Client: How does an antibody grip a site where aromatic rings sit among charged side chains, so that greasy and polar surfaces must be matched together? The target is the BAH domain of mouse origin recognition complex subunit 1.

Target: IHIKVGQFVLIQGEDNKKPYVAKLIELFQNGAEVPPKKCARVQWFVRFLEIPVSKRHLLGRSPPAQEIFWYDCSDWDNKINVETIIGPVQVVALAPEEVIPVDQKSEETLFVKLSWNKKDFAPLPPE

Starting Fv: VH: EVQLVQSGAEVKKPGSSVKVSCKASGGIFSSPNISWVRQAPGQGLEWMGGIIDTHGDTNYAQKFQGRVTITADESTSTAYMELSSLRSEDTAVYYCARIGPPFDFRLSSWGQGTLVTVSS VL: NFMLTQPHSVSESPGKTVTISCTRSSGNIEDDDVYWYQQRPGSAPTTVIYRNDERPSGVPDRFSGSIDSSSNSASLTISGLKTEDEADYYCQSVDDDTEAIVFGGGTKLTVL

The two are predicted to dock like this:
């Protein structure tokens, strides 16, 4: 599987949940093992249902399943084993006022409008 | 599918230190994101501290602050817990547990436990 | 910091339903997710409920979790009790201010 920096990927989920979503920021190897283990640094994106139930109301609407959120917090480890990457995913950034196209056959594309920083939803960070 | 294997049981004298290792394999993260929990005979679970952060920051329970040191070695995927100035009350089974998956503070996998006996 | 209080023990007959409570001493139970662990004698704990009411793969659906804001508590409910359910059960949450993990005192479930 060919992966590169800047690509969005699906990462193996647990407990029959949907895969995690991340953007590849850096690719590197852990040199202690033979052969060295392939690793990636990522930018996490969070699905609405991955946000604590008590805080979901802060969005003020019910997002479609295809809407994800830039995880704007550094409390979680962002270095992963490349072997847990399932494959690429298309992620499209939209302006807040744009409508997410809801199509039963198009679960392959995800959309991001906002970030989540554990306290509130906010505009996407600058590049 | 994360597996955690801990070092073997130890017998220690009061005033000494113990260092327990926890080797992690599998899972999403390349670093061991590990919490340490002990259980004295017949007692409940007691959180000691943990390591989770891209920056290697540790968090210790106040009861153990100053006596416990938690470290991790990414290259060997191994976490360590060192407890100093041991007392007989520190006799317990010491567990390591994996923190995560992402966005979830669940202790999702547990090591087999390491019995530490402190006796004179 | 807050404490999580569980009954010391509960018992019930096979086939029946038992509920184990976990009451938070300060702050709101809703503010932080609650996790439940099962520990059989001589074994490490295993997760039976995470994020209030979700089950890991392999945990039977007769295990369920719930939150009650009015009593500031979480509950683990086990229906269709089996003798294999006899174990100690711990609730867990995280203190948001300190990021410390907090365990309840544990509940011994006896299946008579």
């Amino acid at each position: 599987i060919h992966i590169k920096v800047g690509q969005f990927v699906l990462i193996q989920g647990e407990d029959n949940k949907k895969p995690y979503v991340a953007k590849l920021i850096e690719l590197f190897q852990n040199g202690a093992e033979v052969p060295p283990k392939k690793c990636a640094r990522v930018q996490w994106f969070v699905r609405f249902l991955e946000i604590p139930v008590s805080k979901r109301h802060l969005l003020g609407r019910s997002p479609p399943a295809q809407e994800i959120f830039w995880y704007d917090c550094s409390d979680w480890d962002n270095k992963i084993n490349v072997e847990t990457i399932i494959g690429p995913v298309q992620v499209v950034a939209l302006a807040p006022e744009e409508v997410i196209p809801v199509d039963q056959k198009s679960e392959e594309t995800l959309f991001v409008k906002l970030s989540w920083n554990k306290k509130d939803f906010a505009p996407l960070p600058p590049e | 599918e994360v597996q955690l294997v801990q070092s073997g049981a130890e017998v220690k004298k009061p005033g000494s230190s113990v260092k327990v290792s926890c080797k992690a394999s599998g899972g999403i993260f390349s670093s061991p994101n590990i919490s340490w929990v002990r259980q004295a005979p017949g007692q409940g679970l007691e959180w000691m501290g943990g390591i989770i952060d891209t920056h290697g920051d540790t968090n210790y329970a106040q009861k153990f602050q100053g006596r416990v040191t938690i470290t991790a070695d990414e290259s060997t995927s191994t976490a360590y817990m060192e407890l100093s100035s041991l007392r007989s009350e520190d006799t317990a089974v010491y567990y390591c547990a994996r923190i995560g998956p992402p966005f979830d503070f669940r202790l999702s996998s547990w090591g087999q436990g390491t019995l530490v006996t402190v006796s004179s | 910091n807050f404490m999580l209080t569980q009954p010391h023990s509960v018992s019930e007959s096979p086939g029946k339903t038992v509920t184990i409570s976990c009451t938070r001493s300060s702050g709101n139970i809703e503010d932080d997710d609650v996790y439940w662990y099962q520990q059989r004698p001589g074994s490490a704990p295993t997760t039976v409920i995470y994020r209030n009411d979700e089950r890991p793969s392999g945990v039977p659906d007769r295990f369920s979790g719930s939150i009650d804001s009015s009593s500031n508590s979480a509950s683990l409910t086990i229906s269709g009790l089996k003798t294999e359910d006899e174990a100690d059960y711990y609730c867990q949450s995280v203190d948001d201010d300190t990021e410390a993990i907090v365990f309840g005192g544990g509940t011994k479930l006896t299946v008579l």

Consultant: The structures and changes in binding are all computed, and none is measured. Numbering is sequential along each chain. Binder residues carry VH or VL, and the rest are the target's.

Client: What comes of VH T54->S with VH R106->Y?

Consultant: Predicted affinity is about the same, so the starting design remains the incumbent. In CDR-H2, VH S54 adds a hydrogen bond to D77, while in CDR-H3 the tyrosine gives up arginine's salt bridge to D15. These may offset each other.

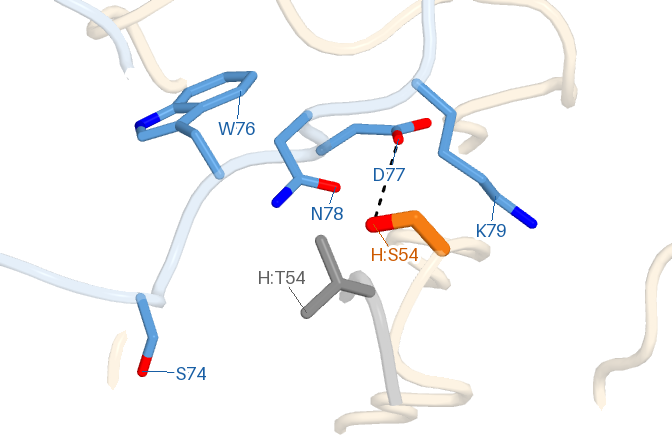
VH T54->S near D77 and K79, with the old side chain gray, the new one orange and target residues blue. Only one of the repeated predictions is pictured each time, with dashes for its possible hydrogen bonds; the discussion ignores those that don't recur across predictions.

Client: And VH I28->W with VL R55->Y?

Consultant: Predicted affinity hardly moves. In CDR-H1, tryptophan keeps Y20 and the backbone bond to N81, but trades I11 and I80 for E14, T84 and a hydrogen bond to the Q12 backbone. VL position 55 only grazes D15 either way.

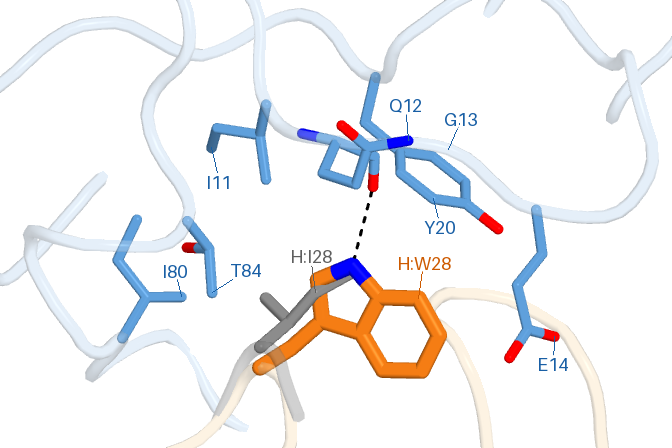
VH I28->W among I11, Y20, I80 and T84.

Client: What about VH S30->T with VL D32->E?

Consultant: This design matches the incumbent in predicted affinity. Threonine keeps the backbone pairing with K79 and rests against C39, I80 and N81, but loses serine's other bond to K79. VL E32 scarcely reaches the target.

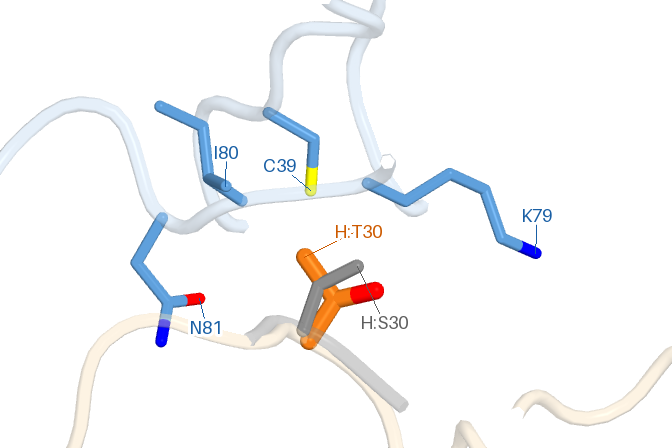
VH S30->T beside C39, K79, I80 and N81.

Client: VH N33->Y with VH R106->L?

Consultant: There is no clear change in predicted affinity. VH Y33 still lies against D77, but hydrogen-bonds to K79 instead. Leucine abandons the D15 salt bridge, which again appears dispensable.

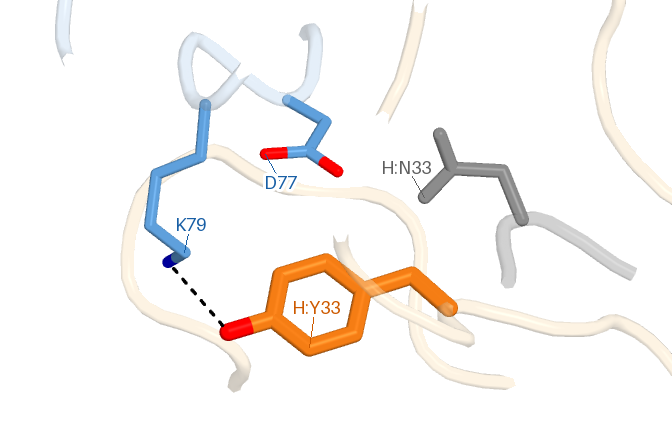
VH N33->Y with D77 and K79.

Client: How about VH T54->S with VH F103->Y?

Consultant: Predicted affinity is lower. VH F103, in CDR-H3, sits in a pocket of Y20, W44, V46, E50, Y71 and W76. Tyrosine bonds to the F45 backbone but loses W76, and burying its hydroxyl may cost more than that bond repays. VH S54 also changes contacts, bonding to D77 and N78, so the cause is not isolated.

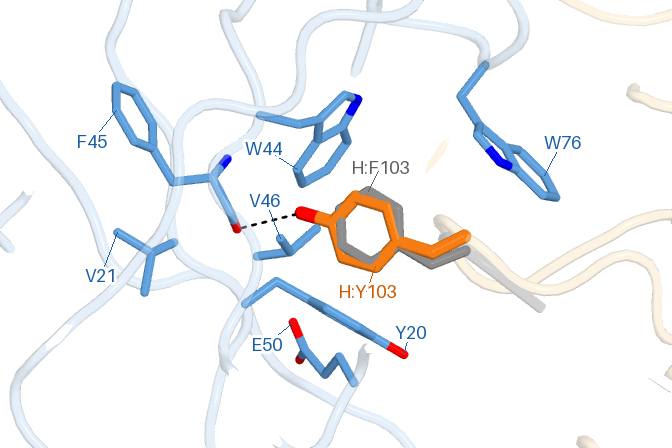
VH F103->Y among Y20, W44, F45 and W76.

Client: And VH P101->D with VH D104->G?

Consultant: Predicted affinity is higher, and this design becomes the incumbent. Where proline simply rests against E14 and Y20, aspartate adds hydrogen bonds to Y20 and the E14 backbone, plus a salt bridge to K17, despite the nearby negative charge of E14. VH position 104 only brushes W76 before and after, though glycine may relax the loop. Either substitution could be responsible.

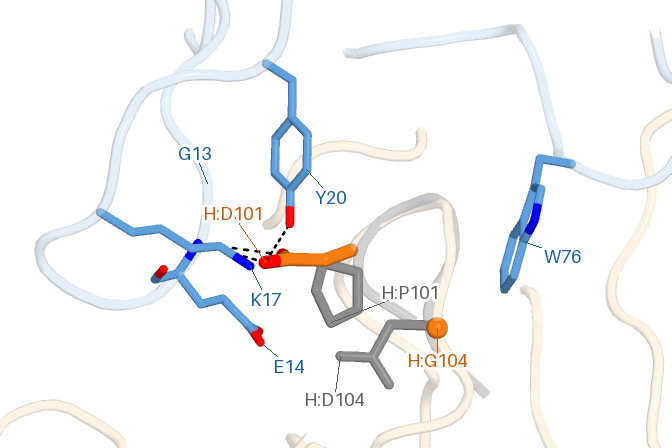
VH P101->D and VH D104->G with E14, K17, Y20 and W76.

Client: What of VH G100->K with VH G104->M?

Consultant: The pair gives slightly lower predicted affinity. Lysine turns a marginal contact with E14 into a salt bridge, while methionine finds little to hold. Losing the glycines may strain CDR-H3.

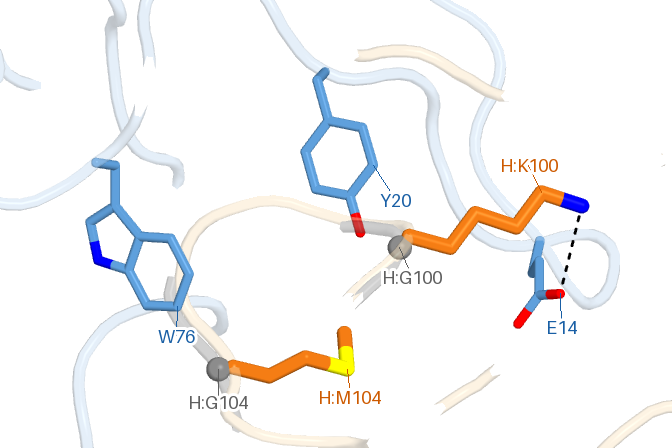
VH G100->K and VH G104->M near E14, Y20 and W76.

Client: VH F103->Y with VL E30->G?

Consultant: Predicted affinity comes out lower. Tyrosine again bonds to the F45 backbone, this time keeping W76, and VL G30 in CDR-L1 still holds S54 through its backbone. Both designs with this tyrosine fall behind, suggesting that the pocket dislikes the hydroxyl, although neither tests it alone.

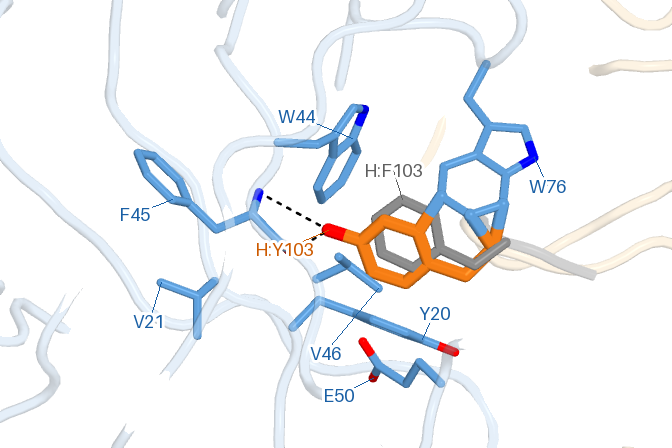
VH F103->Y beside W44, F45, V46 and W76.

Client: How does VH F29->V fare with VL E30->I?

Consultant: It has lower predicted affinity. Valine retains the D77 and N81 contacts and touches W76, while VL I30 adds packing against S54. However, neighboring VH I28 loses I11 and W44, so removing the ring may unsettle CDR-H1.

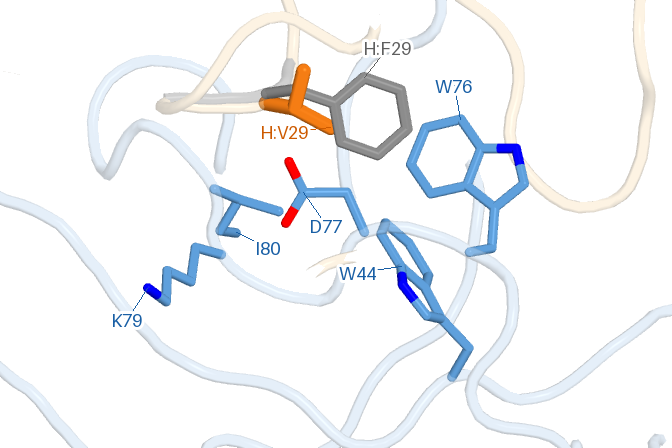
VH F29->V near W44, W76 and D77.

Client: And VH F29->Y with VH N33->K?

Consultant: Predicted affinity stays level. Tyrosine keeps a ring and adds a hydrogen bond to W76, and lysine replaces a hydrogen bond to D77 with a salt bridge. Loss of the bridge between VH E74 and K79 may cancel those gains.

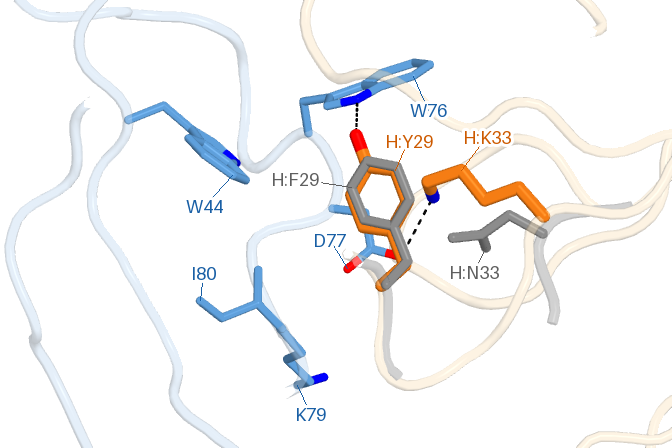
VH F29->Y and VH N33->K with W76 and D77.

Client: What about VH D53->K with VL P56->N?

Consultant: Higher predicted affinity makes this the new incumbent. VH D53 places an acid against D75, whereas lysine forms a salt bridge there and also lies against W76, although it nears K118. In CDR-L2, VL N56 hydrogen-bonds to D15, which proline hardly reaches. Both plausibly suit these acidic loops.

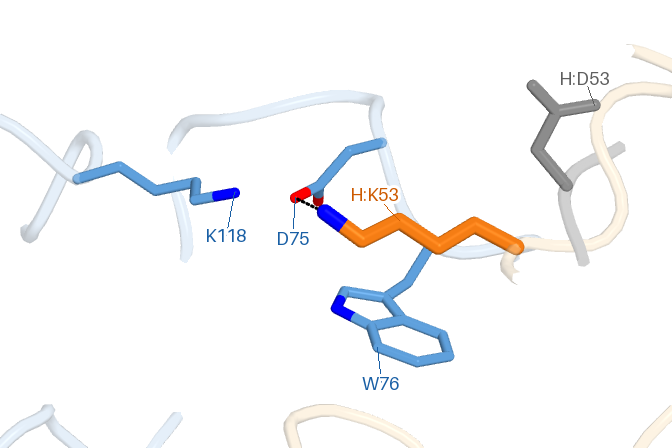
VH D53->K near D75, W76 and K118, with the old binder laid onto the new pose.

Client: VH H55->N with VL R51->K?

Consultant: Predicted affinity is essentially unchanged. VH position 55 loses only a faint contact with D77. In CDR-L2, lysine keeps the positive charge and bonds to the backbone of E50, the residue that arginine leans on.

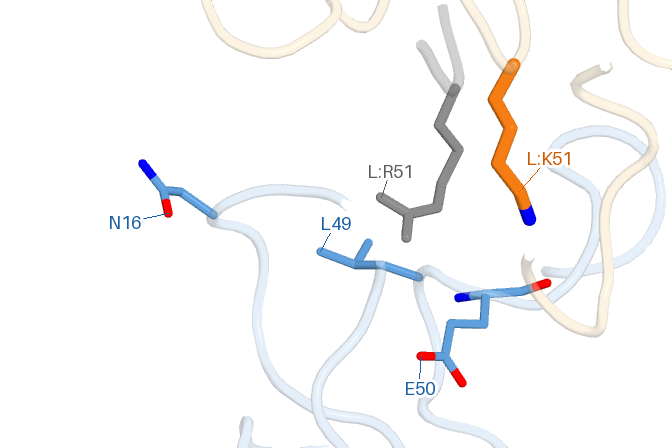
VL R51->K beside L49 and E50.

Client: And VH T54->S with VL E99->N?

Consultant: Predicted affinity is higher, and both substitutions carry forward. Serine touches D77 as threonine does, and VL position 99 makes no lasting contact in either form. VH K53 gains a backbone bond to D77, but the contacts explain little else. Earlier designs with this serine show no gain, so its context or the VL substitution may matter.

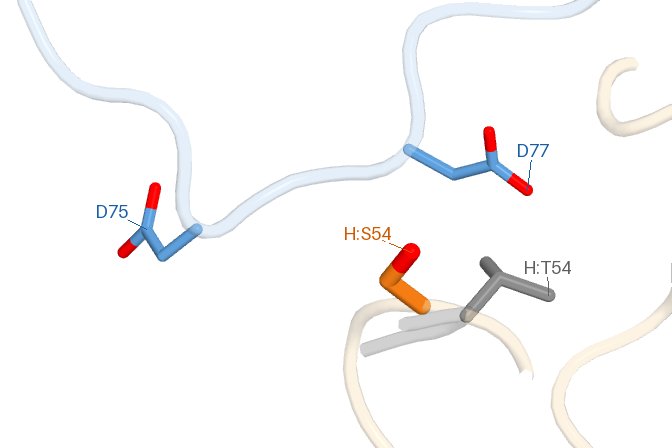
VH T54->S near D75 and D77.

Client: What comes of VH K53->N with VH T58->A?

Consultant: This design is lower in predicted affinity. Asparagine keeps W76 but loses the D75 salt bridge and the backbone bond to D77. VH position 58 stays off the target, making the missing lysine the likelier cause.

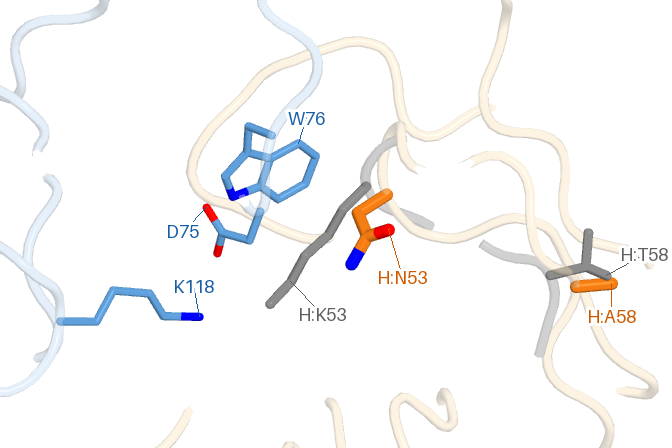
VH K53->N and VH T58->A with D75, W76 and K118.

Client: VH D101->N with VL D53->S?

Consultant: Predicted affinity holds about steady. Asparagine preserves the bond to the E14 backbone and hydrogen-bonds to Y20, while VL position 53 remains out of contact. Hydrogen bonding may therefore count for more than charge at VH position 101.

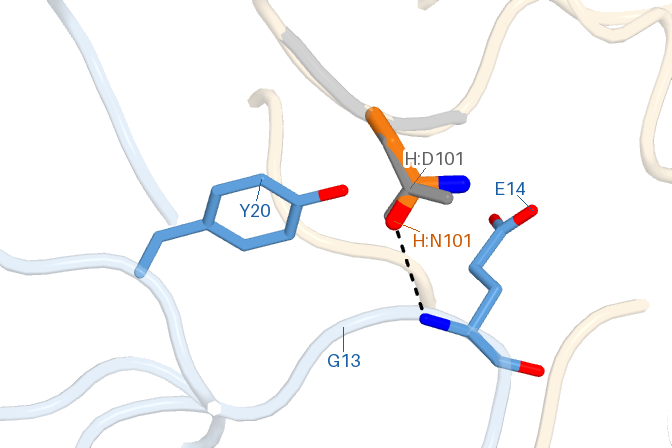
VH D101->N beside G13, E14 and Y20.

Client: How about VH P102->M with VL Y50->D?

Consultant: Predicted affinity is far lower. Methionine meets Y20, W44 and W76 just as proline does, and the framework aspartate gains a salt bridge to K17, which tyrosine only skims. Those contacts do not explain the drop. Proline's rigidity or tyrosine's bulk may support the pose, since VH G27 loses N81 and VH I28 loses Q12 and I80.

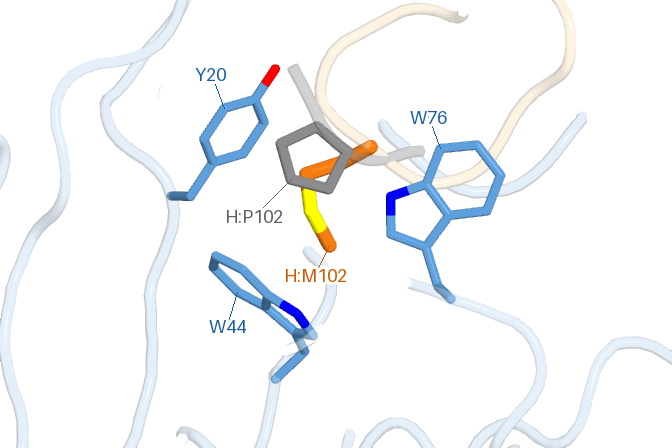
VH P102->M among Y20, W44 and W76.

Client: And VH I28->Q with VL R51->H?

Consultant: The result is much lower predicted affinity. Glutamine keeps the backbone bond to N81 but leaves the hydrophobic patch of I11, Y20, W44 and I80 for G13, E14 and T84. Histidine loses arginine's hold on L49 and E50. Either loss could contribute.

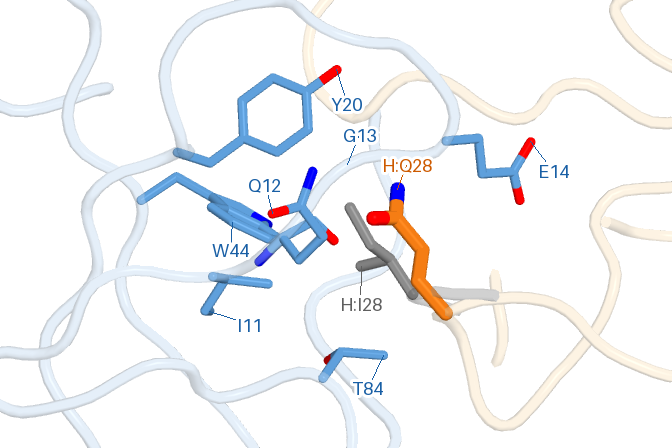
VH I28->Q with I11, E14, Y20, W44 and T84.

Client: Which design is best overall?

Consultant: It is the one carrying VH D53->K, VH T54->S, VH P101->D, VH D104->G, VL P56->N and VL E99->N. Its predicted affinity is far higher than the starting design's, and its interface is modelled with confidence.

Final Fv: VH: EVQLVQSGAEVKKPGSSVKVSCKASGGIFSSPNISWVRQAPGQGLEWMGGIIKSHGDTNYAQKFQGRVTITADESTSTAYMELSSLRSEDTAVYYCARIGDPFGFRLSSWGQGTLVTVSS VL: NFMLTQPHSVSESPGKTVTISCTRSSGNIEDDDVYWYQQRPGSAPTTVIYRNDERNSGVPDRFSGSIDSSSNSASLTISGLKTEDEADYYCQSVDDDTNAIVFGGGTKLTVL

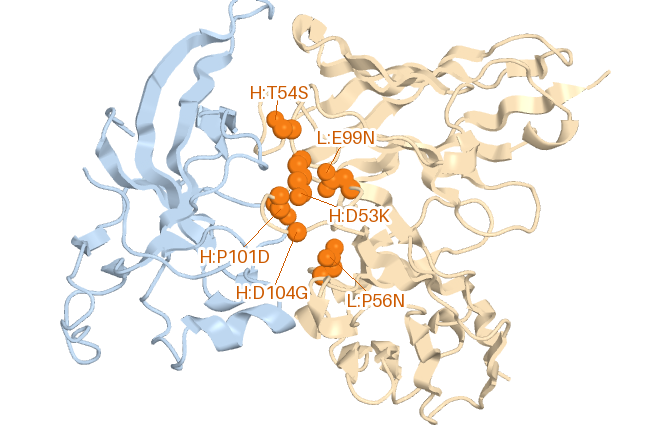
The whole final complex, with the target pale blue, the binder pale orange and side chains that differ from the start as orange spheres.

Client: So what does this target want from a binder?

Consultant: The predictions favor a nonpolar center, with VH F103 and VH P102 against Y20, W44 and W76, and a hydrophobic VH position 28 alongside. CDR-H1 pairs its backbone with K79 and N81 and seems to prefer an aromatic ring at VH position 29. Around that center, they favor lysine at VH position 53 facing D75, aspartate or asparagine at VH position 101, glycine at VH position 104, a hydrogen-bond partner for D15 at VL position 56, and arginine or lysine at VL position 51.

They argue against a hydroxyl on the ring at VH position 103, glutamine at VH position 28, and replacing VH P102 and VL Y50 together. Because the substitutions come in pairs, each single-position preference remains an inference.